Side-chain edits in a minibinder against an ASCH domain-containing protein

The target was an ASCH domain-containing protein from Alteromonadales, and the sequence used may represent a single domain of it. The binder was a helical miniprotein of 70 residues. All structures and binding effects described here came from computation rather than experiment.

Target sequence: MQPLNNQTEIALLISDFNKETDQAISSLPAWYFCDNEIDANDCAQLVLQKVKTATTSSLYWFEHNNEALPQVGDLNIFTNWQGKPLGIIETTDVTITPYNEITAAYAALEGEGDKSLAYWNKVHWAYYQRELADTPFQCNKTMPLVCERFKLIFTAAHPLQTRATNEK

Starting binder sequence: MLTDEEFERLLALFEQGPPGGRVSMADVFRELRSIRGIITAEEFSEALAAFRERLAREHPELAERFAAKR

Modelled complex:
């Protein structure tokens, strides 16, 4: 298990974003979706295609990890599984909704599979079981989910030439 | 903002149950949602902070019952 930290590429993305938007951001959180390579890379591609515009973690996860809830206006770098920064998303809505009240309309925003609620339920139930496995919390039908909607506001440069020599 | 009625209902969560029992953020959320309906994360965070502050001030012995580390 060798996590790859793409600090140089992250710094370049932030620098490019600052130039484009006339801002002076020094750092942004960077993370990947899901908990495995295939899903993380698939989700990242869906975001780049603007098919995935939502992500959903359990309230239990935030409580267990002592993490602040996301807020409208938050900027985050999303990466592939290896930590390569792919773009910046801006949080546009955060609502807390019990698991059994997730709607088909919301599930479709996550863009996964056939975008159905049935597919969403299958993959997310399995995901939350893994997410909570080492915590005192257990999945249940009424557990609160932190339903975050976002928009892609900036993408990492993808040169057509060999400038990618900084990828290590 | 947290109303007196909301505070009393949340306080009841912390007063009930066996000694040593814990109250989670999910428990607090479910009670607030039963009162307010749909809640944004900002609204929940503000209500939770107000509740924690008042609970610690008025009932410090019960504040220890939160499930998560604080």
């Amino acid at each position: 298990m060798q996590p790859l930290n793409n600090q140089t590429e992250i710094a370049l993305l932030i620098s490019d974003f600052n130039k484009e938007t006339d801002q002076a951001i020094s750092s942004l959180p960077a993370w990947y979706f899901c908990d495995n390579e295939i899903d993380a890379n698939d989700c990242a591609q869906l975001v780049l295609q603007k098919v995935k515009t939502a992500t959903t973690s359990s309230l239990y996860w935030f409580e267990h990890n002592n993490e602040a809830l996301p807020q409208v206006g938050d900027l985050n770098i999303f990466t592939n599984w290896q930590g390569k920064p792919l773009g910046i998303i801006e949080t546009t809505d955060v609502t807390i909704t019990p698991y059994n009240e997730i709607t088909a309309a919301y599930a479709a925003l996550e863009g996964e599979g056939d975008k159905s609620l049935a597919y969403w339920n299958k993959v997310h139930w399995a995901y939350y079981q893994r997410e909570l496995a080492d915590t005192p919390f257990q999945c249940n039908k009424t557990m609160p989910l932190v339903c975050e909607r976002f928009k892609l506001i900036f993408t990492a440069a993808h040169p057509l030439q060999t400038r990618a020599t900084n990828e290590k | 903002m947290l109303t007196d009625e909301e505070f009393e209902r949340l306080l009841a969560l912390f007063e009930q149950g066996p000694p040593g029992g814990r109250v989670s953020m999910a428990d607090v959320f479910r009670e607030l949602r039963s009162i307010r309906g749909i809640i944004t994360a900002e609204e929940f965070s503000e209500a939770l902070a107000a509740f924690r502050e008042r609970l610690a001030r008025e009932h410090p012995e019960l504040a220890e019952r939160f499930a998560a580390k604080r």

The site on the target combined strand residues V94, T95, I96, P98 and P144 with helical residues L59, Y60, E63, H64 and E101, while loops supplied N66, L69, F137 and T142. Much of this surface was nonpolar, with negative charges at E63 and E101.

The starting binder met the site mainly through its second and third helices. On helix 2, M25 lay against target L59 and E63, with a backbone hydrogen bond to the latter. Binder A26 sat against Y60 and P144, F29 covered I96, P98 and P144, and R33 rested on P98 while forming a salt bridge with E101. On helix 3, A41 contacted target L69, V94 and I96, and F44 contacted L59 and I96. The backbones of binder I39 and A41 were hydrogen-bonded to those of target I96 and V94, respectively, and A68 in the binder's C-terminal tail leaned on E63. Each step was made on, and compared with, the best design up to that point, called the baseline.

Step 1 combined S24H, in the loop before helix 2, with A68D in the tail, and scored above the starting design. Serine had only grazed target E63 and F137, whereas histidine lay against both and hydrogen-bonded to E63. A ring that can donate a hydrogen bond is a plausible match for a carboxylate beside an aromatic side chain. Binder D68 made only light contact with target E63 and N66. This step alone could not divide the credit, and both edits entered the baseline.

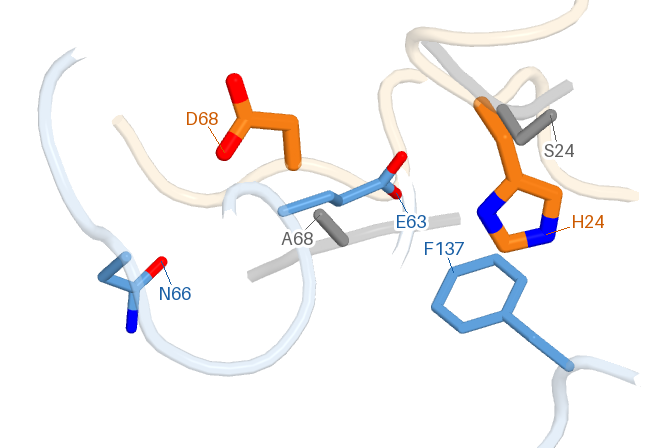
S24H and A68D near target E63, N66 and F137, with old side chains in gray, new ones in orange and target residues in blue. Each close-up shows one of several predicted models, with close polar atoms joined by dashes; the text goes by what most predictions agree on, which may be fewer bonds.

Step 2 made R30M on helix 2, and the predicted effect was positive. Arginine had hydrogen-bonded to target Y60, while methionine settled against P144, and binder F29 lost its contact with P98. A flexible nonpolar side chain probably suited this proline-bearing surface better than a charged one, even at the cost of a hydrogen bond. M30 was carried forward.

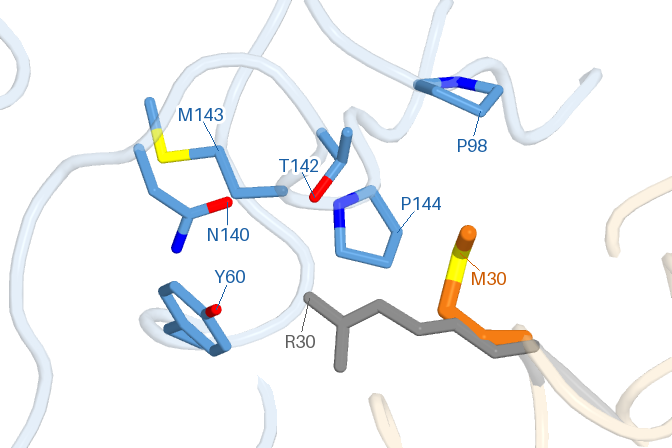
R30M with target Y60, P98, T142 and P144.

Step 3 paired T40S, in the loop before helix 3, with R70Q at the C-terminus, and scored about level with the baseline. Serine brushed target V94 and T95 just as threonine had. Glutamine gave up the arginine's contact with target N66, and the backbone hydrogen bond between binder I39 and target I96 also disappeared. The contacts did not explain why these losses cost so little. Neither edit was kept.

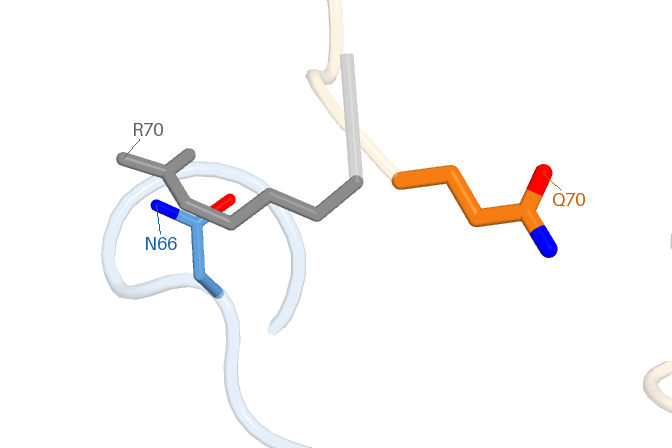
R70Q beside target N66.

Step 4, the charge reversal D68K in the tail, was expected to reduce affinity greatly. In this baseline the aspartate rested against target E63, but lysine found no lasting partner, and binder I39 lost its backbone bond to target I96. A positive charge near a glutamate might look attractive, yet no salt bridge appeared, perhaps because the long side chain did not fit so close an approach. The edit was dropped.

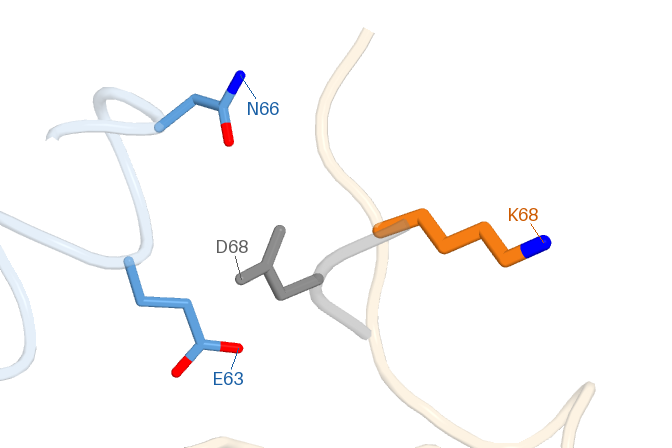
D68K with target E63 and N66.

Step 5 restored the original tail residue with D68A and scored above the baseline. Both residues contacted target E63, but alanine did so without bringing like charges together. Taken with the lysine result, this suggested that the position suited a small neutral side chain, and that the gain in step 1 had come from H24. A68 was retained.

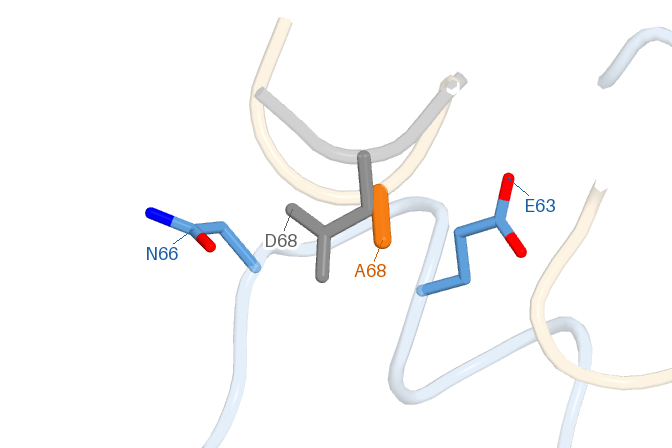
D68A with target E63 and N66.

Step 6 introduced A26T on helix 2, with a strongly negative predicted effect. Threonine kept the alanine's contacts with target Y60 and P144 and added L59, so the contacts alone did not account for the drop. The branched side chain may have crowded a snug space or buried an unpaired hydroxyl, and threonine also favors helices less than alanine does. A26 stayed.

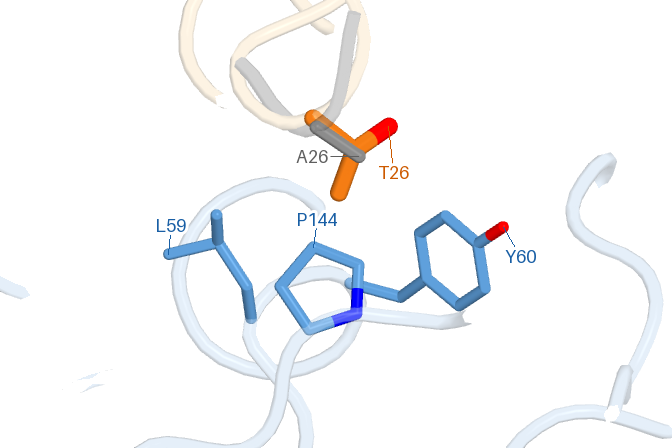
A26T among target L59, Y60 and P144.

In step 7, the loop edit H24A scored far below the baseline. The hydrogen bond to target E63 vanished, and the methyl group scarcely reached E63 or F137, much like the original serine. This single edit supported the view that the histidine side chain was an important part of the modelled interface, and H24 remained.

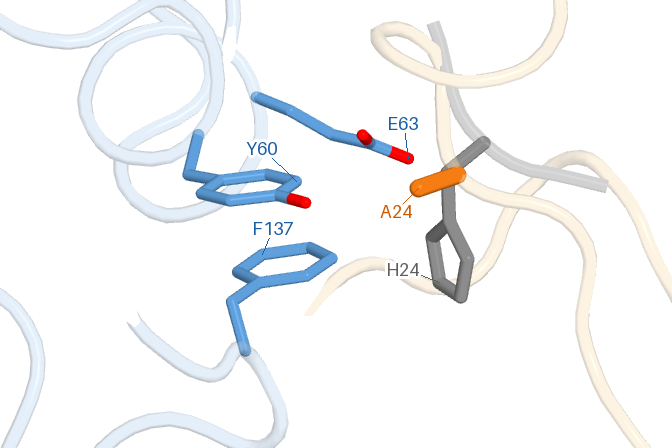
H24A with target Y60, E63 and F137.

Step 8 brought together three loop edits, G20S, I38G and R70H, and was expected to enhance affinity. Position 20 had no persistent target contact before or after, and glycine at 38 removed a faint contact with target T95. Histidine at 70 lay against target N66, whereas arginine had no stable partner in this baseline. Binder A68 also gained a backbone hydrogen bond to target E63, while binder A41 lost its backbone bond to V94. A better-seated tail was one possible explanation, though no edit was tested alone. All three joined the baseline.

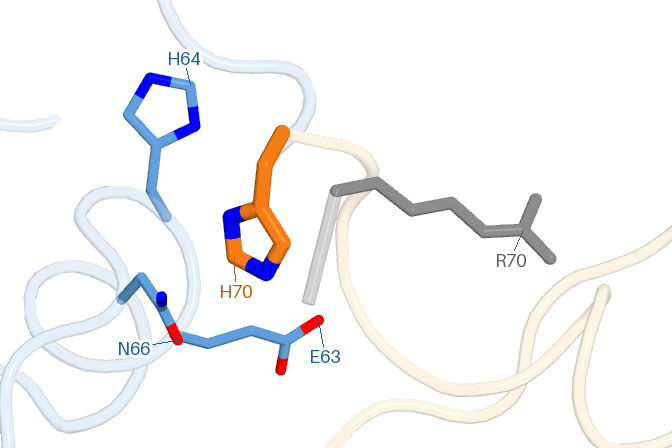
R70H near target E63, H64 and N66, with the old binder laid onto the new pose.

Step 9 combined H24E with F29Y on helix 2, and the predicted effect was large and negative. Glutamate still touched target F137 but lost the contact and hydrogen bond with E63, which presumably repelled it. Tyrosine kept the phenylalanine's contacts with target I96 and P144 and added a hydrogen bond to the I96 backbone. Binder M30, which by now rested on target P98, lost that contact. The new bond did not rescue the pair, and the effect of tyrosine itself remained unknown. Both edits were discarded.

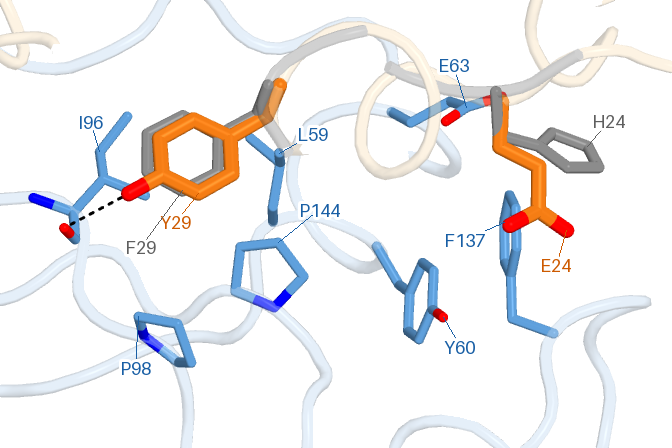
H24E and F29Y with target E63, I96, P98, F137 and P144.

Step 10, comprising H24F, F44I on helix 3 and H70S, scored far below the baseline. Phenylalanine at 24 preserved the contacts with target E63 and F137 but could not supply the hydrogen bond. Isoleucine at 44 reached only target I96, where the larger ring had spanned L59, L69 and I96, and serine at 70 let go of N66. Other contacts shifted too, with binder M25 gaining target F62 and L69 and binder A41 losing V94. Each edit removed an interaction, so any could have contributed, and none was kept.

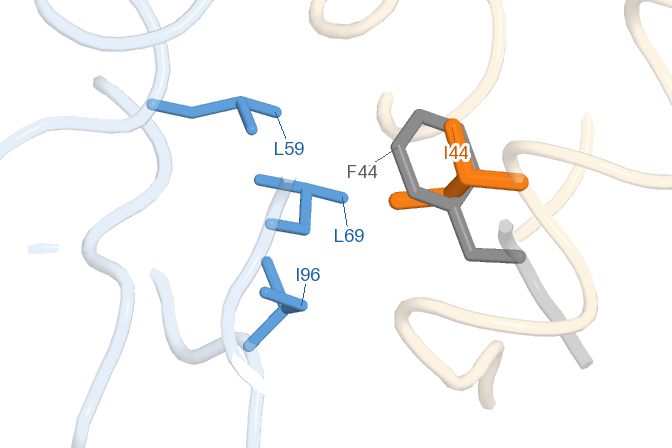
F44I with target L59, L69 and I96.

Step 11 tested H24R alone, which was expected to reduce affinity sharply. Arginine lay against target E63 and F137 but did not reproduce the hydrogen bond, and binder H70 lost touch with target N66. Position 24 therefore seemed to depend on the size and donor geometry of histidine, for which a positive charge was no substitute. The baseline was unchanged.

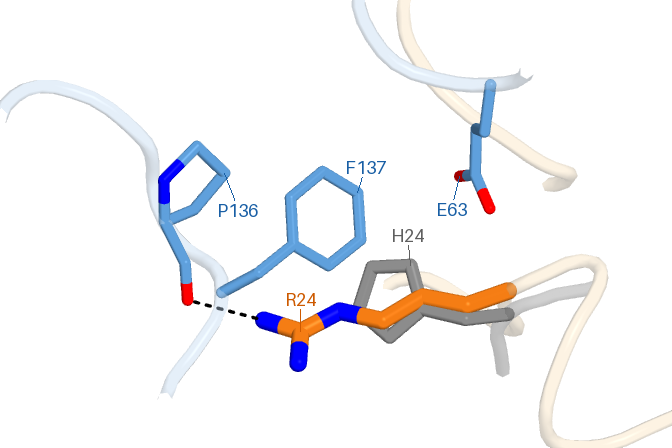
H24R with target E63, P136 and F137.

Step 12 made M30W and H70W, and the pair scored far below the baseline. Both tryptophans reached further than their predecessors, W30 adding target T142 and P144 to P98, and W70 adding L69 to N66. However, binder F44 came away from target L59, binder A67 came away from E63, and A68 lost its backbone hydrogen bond. The bulky rings may have won their contacts by displacing other parts of the binder. Neither was adopted.

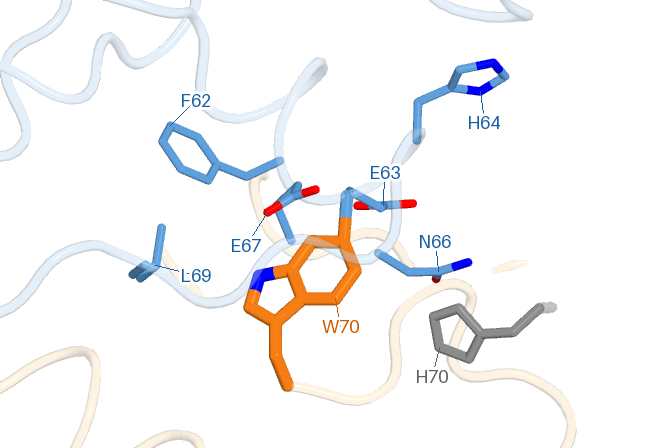
H70W near target E63, N66 and L69, with the old binder laid onto the new pose.

For step 13, A41R on helix 3 together with A68D, the predicted effect was strongly negative. Arginine retained the contacts with target V94 and I96, added L69 and hydrogen-bonded to the backbone of L69 and P70. Against this, D68 lacked the alanine's backbone bond to target E63, and binder F44 and A67 lost L59 and E63, respectively. Aspartate had already compared poorly with alanine at 68, so the drop could not be assigned to arginine alone. Both alanines stayed.

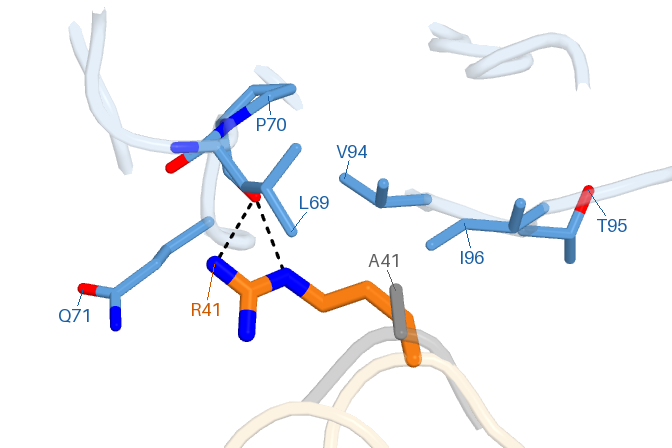
A41R with target L69, P70, V94 and I96.

Step 14, A67K in the tail, scored far below the baseline. Alanine had rested on target E63, whereas lysine made no lasting contact, and neighboring A68 lost its backbone hydrogen bond to that glutamate. Binder F29 picked up target L59, but this apparently did not make up for a loosened tail. The edit was rejected.

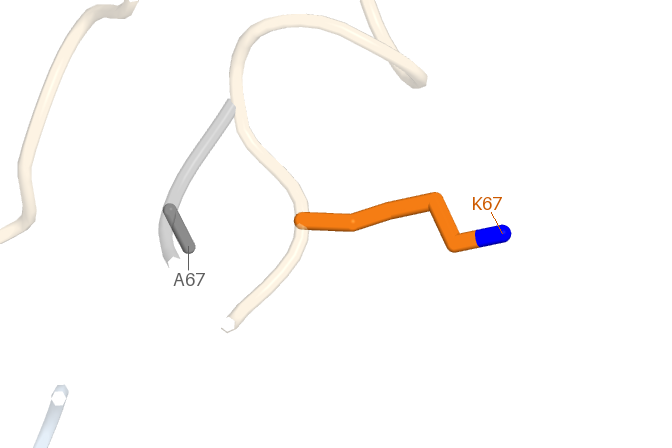
A67K with the old binder laid onto the new pose and no target residue close enough to be drawn.

Step 15 combined A26H, F29Y and H70R, and a large reduction in affinity was expected. The binder could not be placed reliably on the target, leaving no new contacts to interpret. Given the threonine result, crowding of target Y60 and P144 by a larger residue at 26 was a reasonable suspicion, though the other edits could not be excluded. None was carried forward.

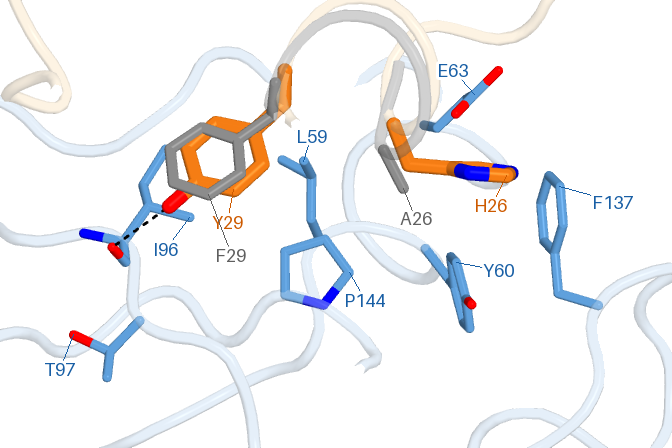
A26H and F29Y with target Y60, I96 and P144.

Step 16 made A67M, and its predicted effect was roughly neutral. Methionine maintained the alanine's contact with target E63, although binder H70 slipped off N66. Position 67 thus appeared to tolerate a longer uncharged side chain without benefiting from it. The baseline kept alanine.

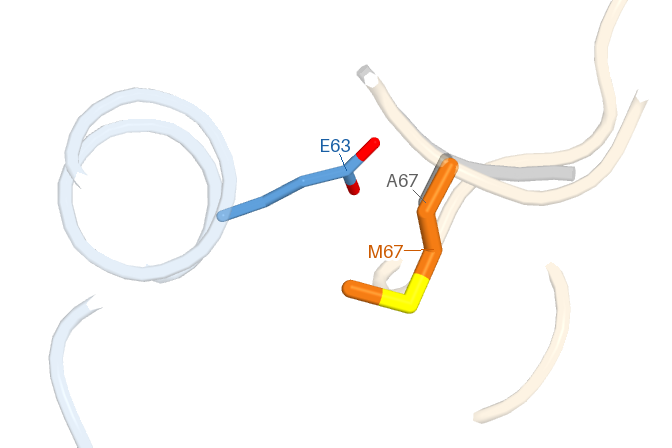
A67M beside target E63.

In step 17, A67R scored far below the baseline. As with lysine, the residue lost hold of target E63, binder A68 lost its backbone hydrogen bond, and binder F29 gained target L59. Since methionine had been tolerated, length alone was an unlikely cause, and a charged side chain may instead have favored solvent and drawn the tail away. The edit was not kept.

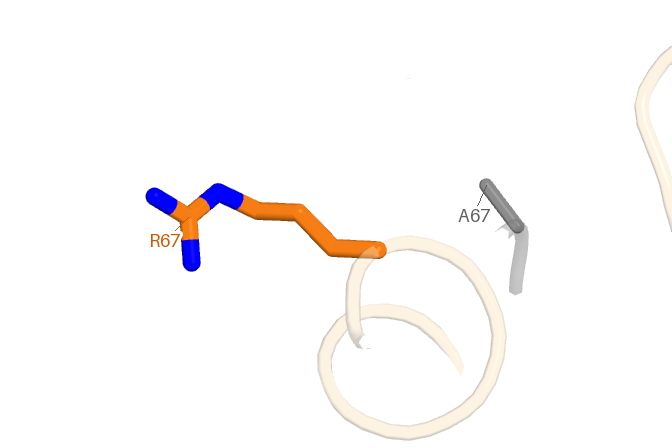
A67R with the old binder laid onto the new pose and no target residue near enough to be shown.

Step 18 joined F44W and S45F on helix 3 with H70R, for a strongly negative predicted effect. Tryptophan held only target I96, giving up L59 and L69. Phenylalanine at 45 lay on target L69 and Q71, where serine had merely skimmed L69, and arginine at 70 still met N66. Binder A41 lost target I96, and A68 lost its backbone bond to E63. The added bulk may have unseated helix 3, but the edits were not separated, and all were dropped.

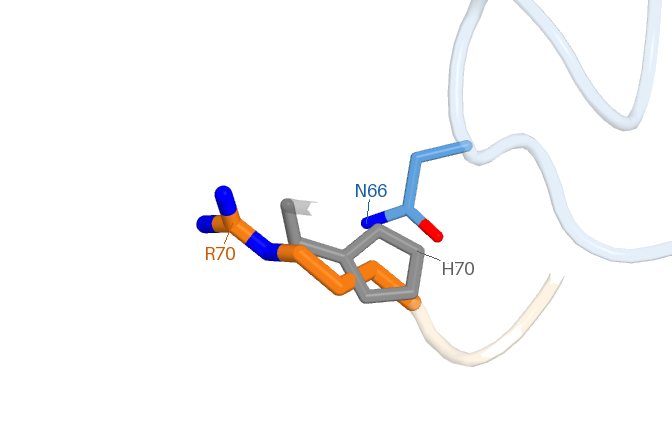
H70R beside target N66, with the old binder laid onto the new pose.

Step 19 introduced A26Y, F29Y and A68R and scored far below the baseline. No dependable bound arrangement emerged, so contacts could not explain the result. It was consistent with the earlier penalties for enlarging A26 and for placing a long positive side chain at 68. The baseline stood.

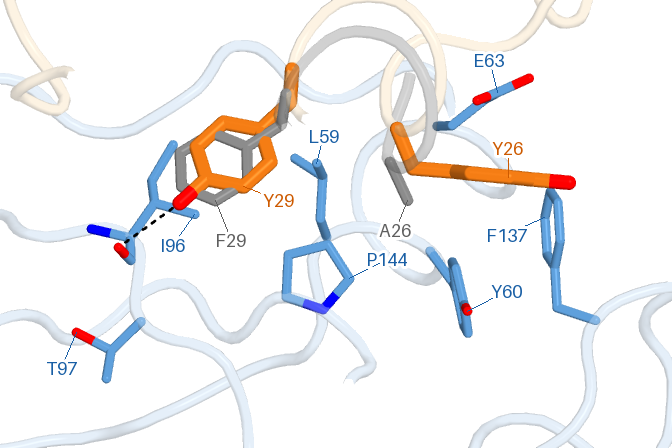
A26Y and F29Y with target L59, Y60, I96 and P144.

The best design overall was the one from step 8. It carried G20S, S24H, R30M, I38G and R70H, scored far above the starting binder and had a confidently predicted interface.

Final binder sequence: MLTDEEFERLLALFEQGPPSGRVHMADVFMELRSIRGGITAEEFSEALAAFRERLAREHPELAERFAAKH

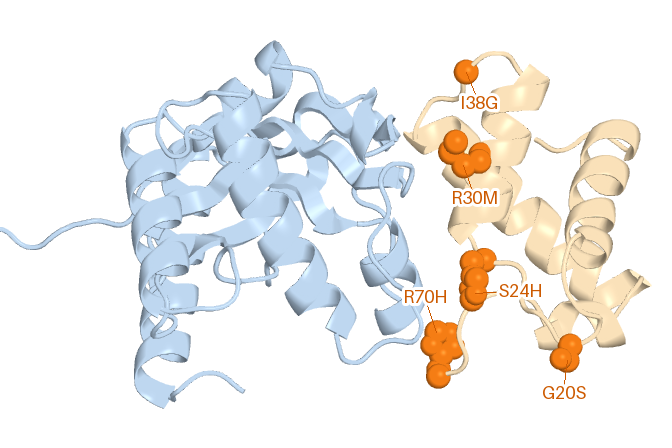
The whole final complex, with the target in pale blue, the binder in pale orange and side chains that differ from the start as orange spheres.

Overall, the predictions favored a nonpolar binder face over target L59, Y60, L69, V94, I96, P98 and P144, made of M25, F29, M30 and F44 with small alanines at 26 and 41. Binder R33 added a salt bridge to target E101, although neither it nor M25 was varied, and positions 29, 41 and 44 were edited only in combinations. Around target E63, the predictions favored histidine at binder position 24, which offered both a hydrogen bond and a ring against F137. They also favored a close-lying tail, with an uncharged residue at 67, alanine at 68 and, less certainly, histidine at 70 against target N66. The changes to avoid were replacing H24, enlarging A26, and placing lysine or arginine at 67 or a charged residue at 68. Designs that added large side chains at 30, 41, 44 or 45 also fared poorly in the predictions, even when they gained new contacts.